The antibody Fv described here covered a largely β-stranded face of the bacterial glycine cleavage system H protein, along with the neighbouring loops and helices. That surface is rich in glutamates, with valines and a few aromatic side chains lying between them.

Target sequence: MNLPKELRYTEEHEWIEKLDGNKVRIGITDHAQSELGDIVFVELPEADAEVTANEPFGSVESVKTVSELYSPVSGKVLEVNAELEESPENVNDSPYGEGWMIVVEMSDPAQYDQLLSAEEYEKSVNS

Starting Fv: VH: QVQLVQSGAEVKKPGSSVKVSCKASGYITKIKSLSWVRQAPGQGLEYLGIIWPVVDTTNYNEKFKGRVTITADKSTSTAYMELSSLRSEDTAVYYCARLDHGSLSEGRRMDVWGQGTMVTVSS VL: DVVMTQSPLSLPVTLGQPASISCRSSQSLVSFHGSTYLYWFQQRPGQSPRRLIYKVSNRDSGVPDRFSGSGSGTDFTLKISRVEAEDVGVYYCMQYTIMPLTFGQGTKLEIK

The predicted pose of the binder on its target:
Amino acid sequence: MNLPKELRYTEEHEWIEKLDGNKVRIGITDHAQSELGDIVFVELPEADAEVTANEPFGSVESVKTVSELYSPVSGKVLEVNAELEESPENVNDSPYGEGWMIVVEMSDPAQYDQLLSAEEYEKSVNS
Amino acid sequence: QVQLVQSGAEVKKPGSSVKVSCKASGYITKIKSLSWVRQAPGQGLEYLGIIWPVVDTTNYNEKFKGRVTITADKSTSTAYMELSSLRSEDTAVYYCARLDHGSLSEGRRMDVWGQGTMVTVSS
Amino acid sequence: DVVMTQSPLSLPVTLGQPASISCRSSQSLVSFHGSTYLYWFQQRPGQSPRRLIYKVSNRDSGVPDRFSGSGSGTDFTLKISRVEAEDVGVYYCMQYTIMPLTFGQGTKLEIK
């Protein structure tokens, strides 16, 4: 399973990358994109939107199904990957790179410390 | 708010084809997906297929595979559904629709249906 | 394909009384992330369909609170707490969890 060890994870299959300060970058795991199939649409919030931990912040649709995207942390959206509007397949092709979705400035940085390690996430997927 | 305007009613002979248009206000690439649904007189709703305009990808109801073709023209903001080898049982009202299903923000918006296109197949 | 089965297919109701429509799917509608994409539509006579309920129990904007949806897995219900004259029409359940989209047969609600 492709799981970068420097990232944190949720049971809802999001990955979280710690950036400078209280900023994090968020997307979905390689496992999630594989299970969903070919992504045909990604809808994300606007910059400056508020997101709340464990609540939906957007959605993805594949040829097989649709899924909501859950925020791992509470905070304010600083950036949105506008490339996904025209190239949603980047989520499939590069889930940890060009498939990133939002950057959030955390309002409660302690939430980051509660997230799963790569090993913990792998166990949750395999159980 | 998106509006969907369909082409007018058609009368067709068995064995021919029909192509129904569905013009979306604004940019069709701002629409997550457009579904085609039909309703025979006195009958229920029946899914034909869907298109995701951004990636120009389709999915079809297997019952109609081989007879139905769905396309979108980004330059005119118009989707098309073509049904070939028409039979009398294809007589129905044909709808295009955005069956709003996505992010929380889109999930709070109303679905959008075209006005319907009556297609009558008779010999 | 997922088969959606509605019951009853015809539902005469006295004005002001409750109504209940059942929808059963041939397989679980729980998605990969645990969401269920089960919708309810209303089609009034001579009109295009209109969505009432998305994701099992969420009312669309402008839908009266006398409409409610519930259920899980394979068993779903639309309820109207007090039927009004404007509620006459055909009600459809639809699932979007598993492509292709499939509709129930419809339930025709009439005032008796």
């Amino acid at each position: 399973m492709n799981l970068p060890k420097e990232l944190r994870y949720t049971e809802e299959h999001e990955w979280i990358e710690k950036l400078d300060g209280n900023k994090v970058r968020i997307g979905i795991t390689d496992h999630a994109q594989s299970e969903l199939g070919d992504i045909v649409f990604v809808e994300l919030p606007e910059a400056d939107a508020e997101v709340t931990a464990n609540e939906p912040f957007g959605s993805v649709e594949s040829v097989k199904t649709v899924s909501e995207l859950y925020s791992p942390v509470s905070g304010k959206v600083l950036e949105v990957n506008a490339e996904l509007e025209e190239s949603p397949e980047n989520v499939n092709d590069s889930p940890y790179g060009e498939g990133w979705m939002i950057v959030v400035e955390m309002s409660d940085p302690a939430q980051y410390d509660q997230l799963l390690s790569a090993e913990e996430y792998e166990k949750s997927v395999n159980s | 708010q998106v509006q969907l305007v369909q082409s007018g009613a058609e009368v067709k002979k068995p064995g021919s084809s029909v192509k129904v248009s569905c013009k979306a206000s604004g940019y069709i690439t701002k629409i997550k997906s457009l579904s085609w649904v039909r309703q025979a007189p006195g009958q229920g709703l029946e899914y034909l297929g869907i298109i995701w305009p951004v990636v120009d990808t389709t999915n079809y109801n297997e019952k109609f595979k081989g007879r139905v073709t769905i396309t979108a023209d980004k330059s005119t903001s118009t989707a098309y559904m073509e049904l070939s080898s028409l039979r009398s049982e294809d007589t129905a009202v044909y709808y295009c629709a955005r069956l709003d299903h996505g992010s929380l923000s889109e999930g709070r918006r109303m679905d959008v249906w075209g006005q319907g296109t009556m297609v009558t197949v008779s010999s | 394909d997922v088969v959606m089965t509605q019951s009853p297919l015809s539902l005469p109701v006295t004005l002001g009384q409750p109504a209940s429509i059942s929808c059963r799917s041939s397989q679980s509608l729980v998605s990969f992330h645990g969401s269920t994409y089960l919708y309810w539509f209303q089609q009034r006579p001579g009109q295009s369909p209109r969505r009432l309920i998305y994701k099992v129990s969420n009312r669309d904007s402008g839908v009266p609170d006398r409409f409610s949806g519930s259920g899980s897995g394979t068993d779903f219900t639309l309820k109207i707490s007090r039927v009004e004259a404007e509620d006459v029409g055909v009600y459809y359940c639809m699932q979007y969890t598993i492509m292709p989209l499939t509709f129930g047969q419809g339930t025709k609600l009439e005032i008796k």

All structures and outcomes were computed rather than measured, with each effect judged by comparing predicted interfaces. Numbering runs sequentially along each chain and follows no antibody scheme. Binder residues are marked VH or VL, and all others belong to the target. Each mutant was built on, and compared with, the best design so far, called the parent.

## Mutant 1: VL Y96N/M99W

This CDR-L3 pair ranked worse than the starting design. VL Tyr96 had rested against target Glu61 and hydrogen-bonded to it, whereas the shorter asparagine only grazed Val66. VL Trp99 kept methionine's packing and backbone hydrogen bond with Lys64. Losing the tyrosine seemed the likelier cause, although neither substitution was tested alone.

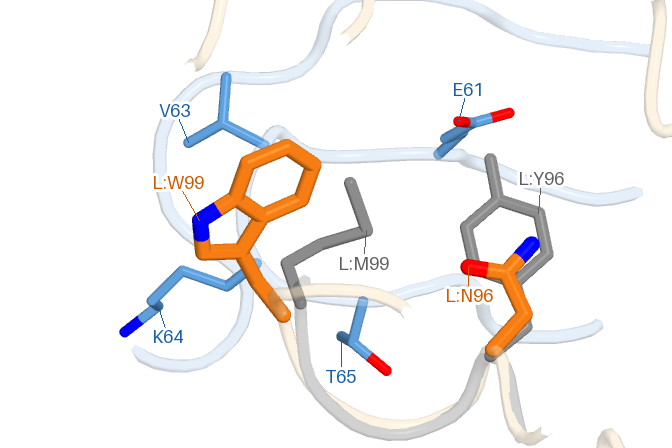
VL Y96N/M99W near target Glu61 and Lys64, with old side chains in gray, new ones in orange and target residues in blue. Throughout, dashed lines are the polar contacts of just the one model drawn; the description keeps to bonds found in a majority of the models.

## Mutant 2: VL F32L

With VL F32L, the ranking stayed about level and the parent was kept. The CDR-L1 phenylalanine had lain against target His13, His31 and Glu35, while leucine only brushed His13. The ring's contacts were apparently dispensable in this background.

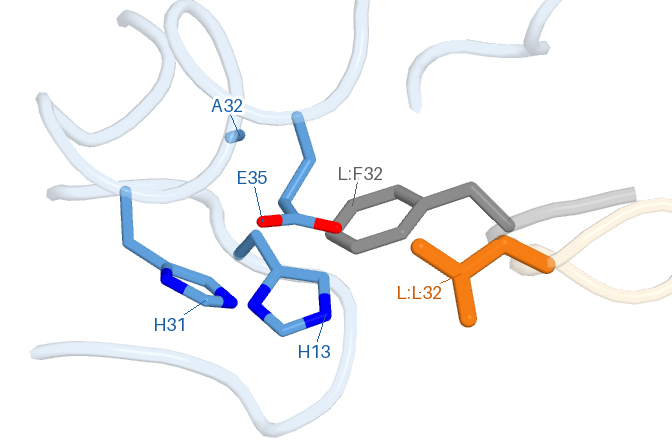
VL F32L beside target His13, His31 and Glu35.

## Mutant 3: VL Y37I/K55R

VL Y37I/K55R ranked about the same as the parent and was not carried forward. VL Ile37 still touched target Val66 but could not make tyrosine's hydrogen bond to the Glu68 backbone. VL Arg55 preserved the salt bridge to Glu68. Keeping a hydrophobic contact and a positive charge may have been enough.

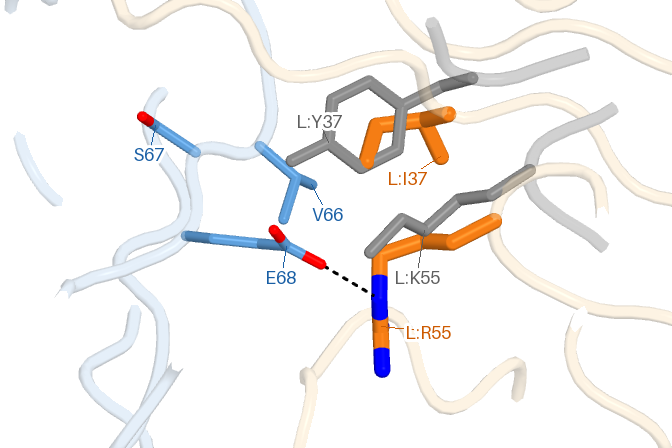
VL Y37I/K55R with target Val66, Ser67 and Glu68.

## Mutant 4: VH W52K and VL H33R

Combining VH W52K with VL H33R gave a mutant that ranked far worse. In the parent, VH Trp52 covered target Val40, Glu61 and Val63 and hydrogen-bonded to Glu61, while VL His33 sat against His13 and bonded to Ser67. The mutant could not be placed reliably on the target, so its contacts were unknown. Flexible, charged side chains may have been poor replacements for one or both packed rings.

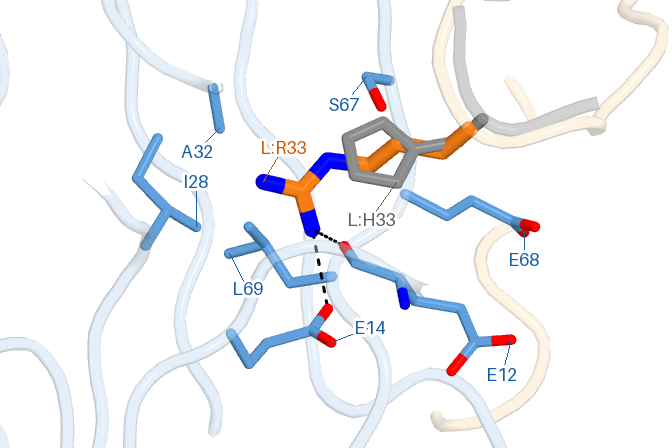
VL H33R with target Glu12, Glu14, Ile28 and Ser67.

## Mutant 5: VH I50V

Trimming a methyl group with VH I50V left the ranking essentially unchanged, so the parent stayed. The CDR-H2 isoleucine had scarcely reached target Glu61, and valine made no consistent contact. There was probably little to lose here.

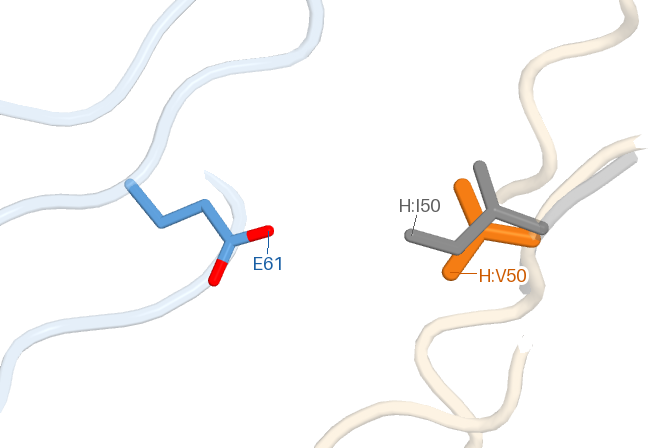
VH I50V near target Glu61.

## Mutant 6: VH S105K and VL Y37F

VH S105K with VL Y37F ranked better and became the parent. In CDR-H3, VH Lys105 formed a salt bridge with target Glu55, where serine had made no lasting contact. VL Phe37 gave up the hydroxyl's bond to the Glu68 backbone but packed against both Val66 and Glu68.

Elsewhere, VH His101 gained a hydrogen bond to Glu61 and VH Ser103 gained one to Glu68, while VH Lys32 lost its salt bridge to Glu61. Extra positive charge plausibly suited this acidic face, but the credit could not be divided between the substitutions.

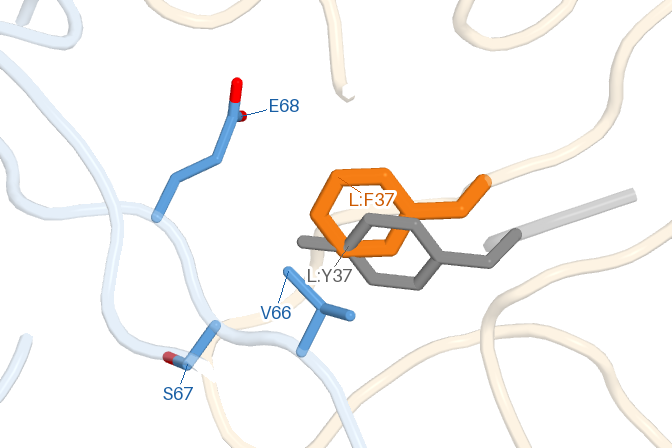
VL Y37F beside target Val66, Ser67 and Glu68.

## Mutant 7: VL H33M

The single substitution VL H33M ranked better and was carried forward. Histidine had hydrogen-bonded to target Ser67 and the Glu12 backbone. Methionine dropped both bonds while staying against His13 and Ser67, and nearby VL Ser35 gained a bond to the Glu68 backbone. A flexible, nonpolar side chain seemingly fitted this spot well enough to outweigh the lost bonds, which need not be worth much when they merely replace bonds to water.

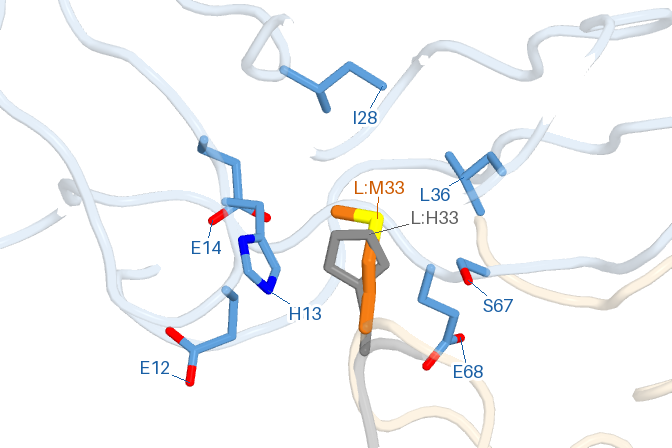
VL H33M among target Glu12, His13, Ser67 and Glu68.

## Mutant 8: VL M33R/S35H

The CDR-L1 pair VL M33R/S35H ranked far worse. VL Arg33 exchanged methionine's packing for a salt bridge to target Glu14 and hydrogen bonds to Ser67 and the Glu12 backbone. VL His35 kept serine's bond to Tyr70 but lost the one to the Glu68 backbone.

Both mutants carrying VL Arg33 fared badly, suggesting that taking its charge out of water cost more than the new bonds returned. Each had a second substitution, however, so the arginine was never isolated.

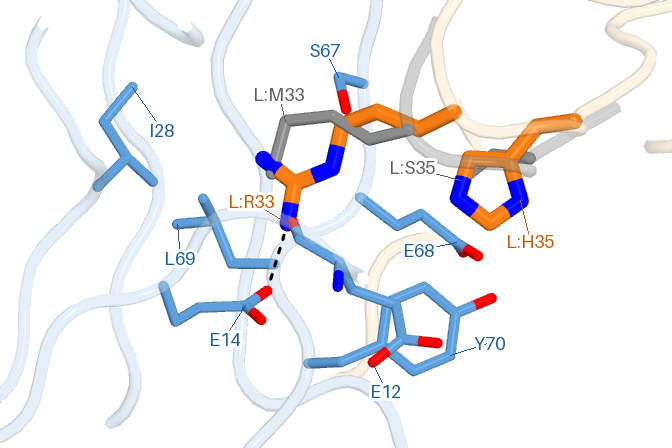
VL M33R/S35H with target Glu12, Glu14, Ser67, Glu68 and Tyr70.

## Mutant 9: VH K32P and VL T97H

Together, VH K32P and VL T97H ranked far worse than the parent. The direct contacts did not explain this, since VH Pro32 still touched target Phe41 and VL His97 kept the backbone bond to Thr65. Both VH Ser103 and VL Ser35 lost their hydrogen bonds to Glu68, so the rigid proline or the bulkier histidine may have shifted how the loops sat.

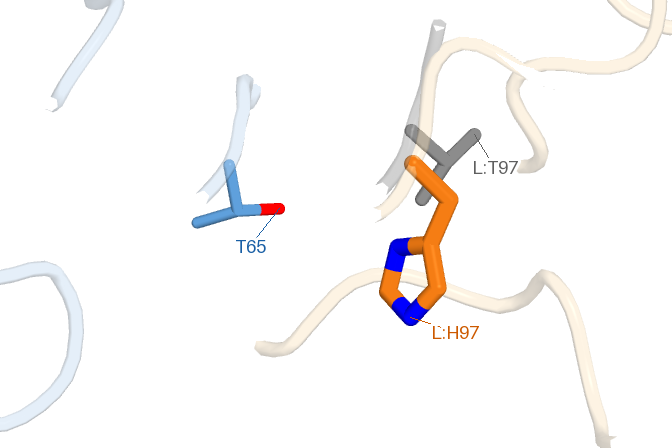
VL T97H next to target Thr65.

## Mutant 10: VL K55Y

On its own, VL K55Y ranked worse. Tyrosine still leaned on target Glu68 from CDR-L2, but a neutral ring could not replace lysine's salt bridge. VH Ser103 also lost its bond to Glu68, and VH Leu104 lost packing against Glu43 and Leu44. Since arginine had been tolerated in mutant 3, positive charge appeared to be the useful feature here.

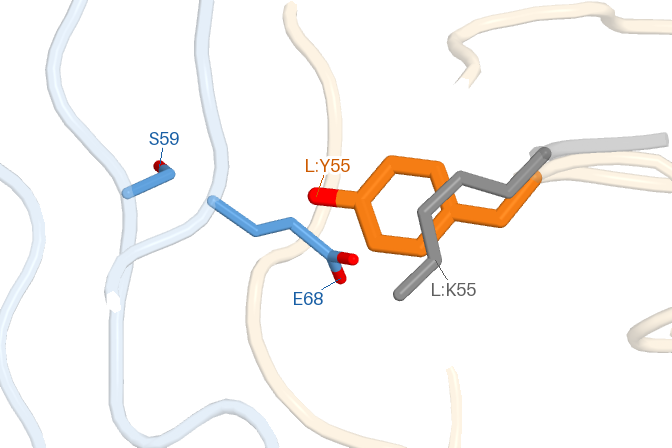
VL K55Y near target Ser59 and Glu68.

## Mutant 11: VH H101N and VL M99R

Pairing VH H101N with VL M99R ranked better, and both substitutions passed into the parent. VL Arg99 retained the packing and backbone bond with target Lys64 and added a salt bridge to Glu61. VH Asn101 gave up histidine's contact with Val66 and only skimmed Glu43. Further along CDR-H3, the VH Leu104 backbone gained a bond to Glu43 as VH Ser103 left Glu68. The new charge pair was an attractive explanation, though the altered CDR-H3 contacts could also have contributed.

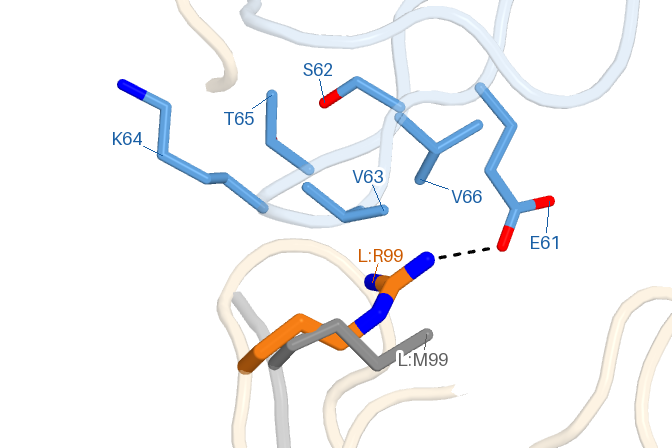
VL M99R along the target segment from Glu61 to Val66.

## Mutant 12: VH W52Y and VL S35Y

The mutant carrying VH W52Y and VL S35Y ranked far worse. VH Tyr52 kept the hydrogen bond to target Glu61 and the contact with Val40, but touched Phe41 in place of Val63. VL Tyr35 lay against Glu68 and Tyr70 without serine's bond to the Glu68 backbone, and VH Lys32 lost a salt bridge to Glu61 that had re-formed in the parent.

Either substitution could have been responsible. Replacing VH Trp52 had accompanied a large drop in mutant 4, as had enlarging VL Ser35 in mutant 8.

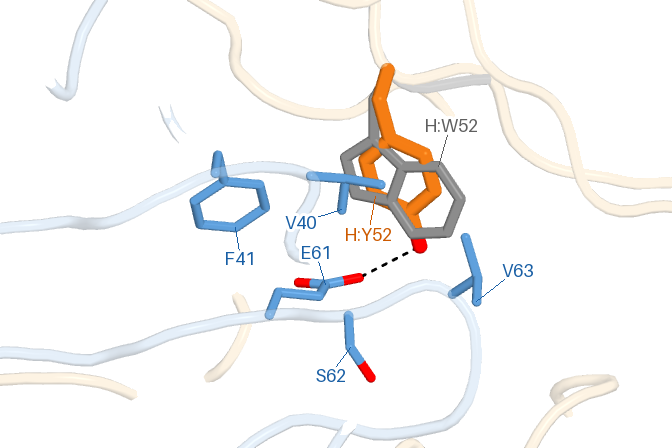
VH W52Y with target Val40, Phe41, Glu61 and Val63.

## Mutant 13: VL R99K

VL R99K ranked on a par with the parent, so arginine stayed. Lysine reproduced the salt bridge to target Glu61, along with the packing and backbone bond at Lys64. This suggested that a long, positive side chain sufficed, with no special need for arginine's guanidinium group.

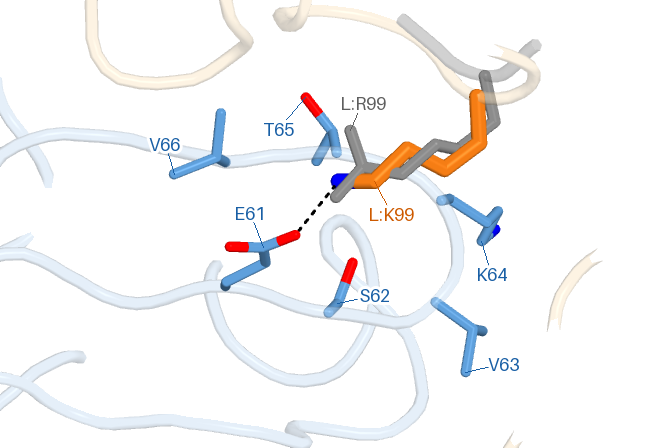
VL R99K beside target Glu61 and Lys64.

## Mutant 14: VL M33L

VL M33L made no appreciable difference to the ranking, and methionine was retained. Leucine touched the same target residues, His13 and Ser67, and added a hydrogen bond from its backbone to Ser67. That fitted a site suited to medium-sized nonpolar side chains, with or without sulfur.

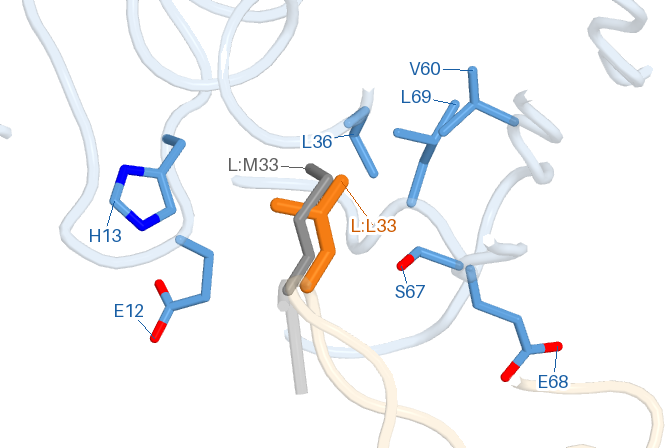
VL M33L among target His13, Leu36, Val60 and Ser67.

## Mutant 15: VH K32G and VL F32L

With VH K32G and VL F32L, the design ranked worse. VH Gly32 lost lysine's salt bridge to target Glu61 and nearly all its contact with Phe41. VL Leu32 kept phenylalanine's contacts with His13, Ala32 and Glu35 and also reached Leu36. Because VL F32L alone had been neutral in an earlier parent, the glycine was the likelier cause, through lost contacts or a looser CDR-H1.

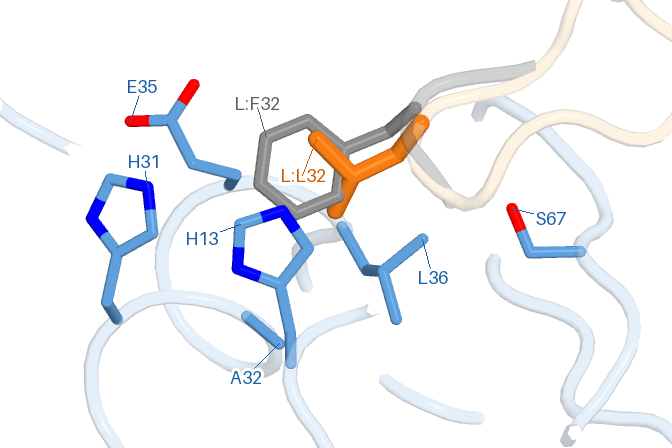
VL F32L with target His13, Ala32, Glu35 and Leu36.

## Mutant 16: VH S103R and VL R99P

VH S103R plus VL R99P ranked far worse. VH Arg103 made the same backbone bond to target Glu43 as serine had, although neighbouring VH Leu104 lost contact with Leu44 and Pro45. VL Pro99 touched Lys64 and Thr65 but lost both the Glu61 salt bridge and the backbone bond to Lys64, which methionine, tryptophan, arginine and lysine had all made. Proline has neither a charge nor a backbone NH, making it a plausible culprit, though it was not tested separately.

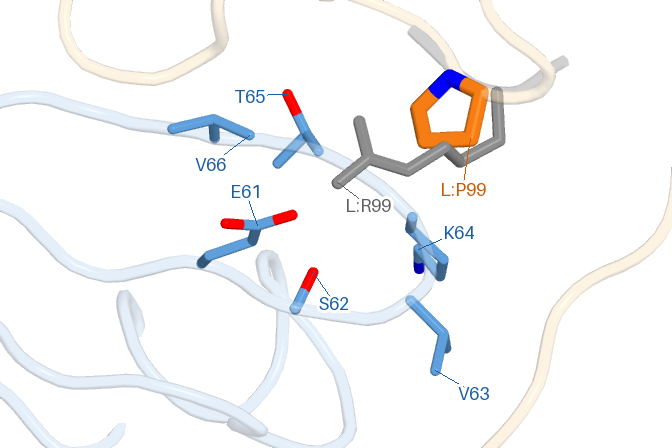
VL R99P near target Glu61, Lys64 and Thr65.

## The resulting design

Mutant 11 was the best overall and ranked far better than the start, with a confidently predicted interface. It carried VH H101N/S105K and VL H33M/Y37F/M99R.

Final Fv: VH: QVQLVQSGAEVKKPGSSVKVSCKASGYITKIKSLSWVRQAPGQGLEYLGIIWPVVDTTNYNEKFKGRVTITADKSTSTAYMELSSLRSEDTAVYYCARLDNGSLKEGRRMDVWGQGTMVTVSS VL: DVVMTQSPLSLPVTLGQPASISCRSSQSLVSFMGSTFLYWFQQRPGQSPRRLIYKVSNRDSGVPDRFSGSGSGTDFTLKISRVEAEDVGVYYCMQYTIRPLTFGQGTKLEIK

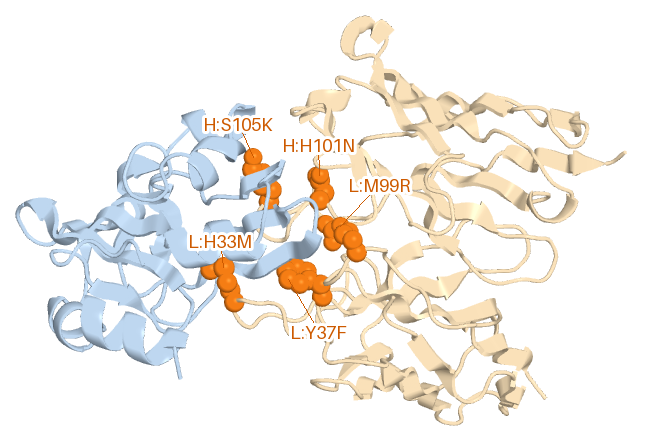
The whole final complex, with the target in pale blue, the binder in pale orange and the side chains that differ from the start as orange spheres.

## What this target wanted from a binder

The predictions favored a binder that gripped the target from Glu61 to Glu68 and met both glutamates with positive charge. Glu61 paired with VH Lys32 and with arginine or lysine at VL 99, and took hydrogen bonds from VH Trp52 and VL Tyr96. Glu68 paired with lysine or arginine at VL 55. Between them, the backbone at VL 99 and VL 97 bonded to Lys64 and Thr65.

Around those polar anchors, the models favored nonpolar packing: methionine or leucine at VL 33 against His13 and Ser67, VL Phe37 over Val66, and VH Trp52 across Val40 and Val63. VH Leu104, never varied, covered Glu43 to Pro45 and Phe57. VH Asn101 and VH Lys105 arrived in successful pairs but held no steady contact in the final model, so their own value remained uncertain.

The clearest thing to avoid was removing the charge at VL 55. Paired substitutions also argued, less directly, against replacing VH Trp52 or VL Tyr96, putting a ring in place of the small VL Ser35, or using proline at VL 99 and proline or glycine at VH 32. Even on this acidic surface, positive charge appeared to help only in the right place, as both designs with arginine at VL 33 ranked far worse.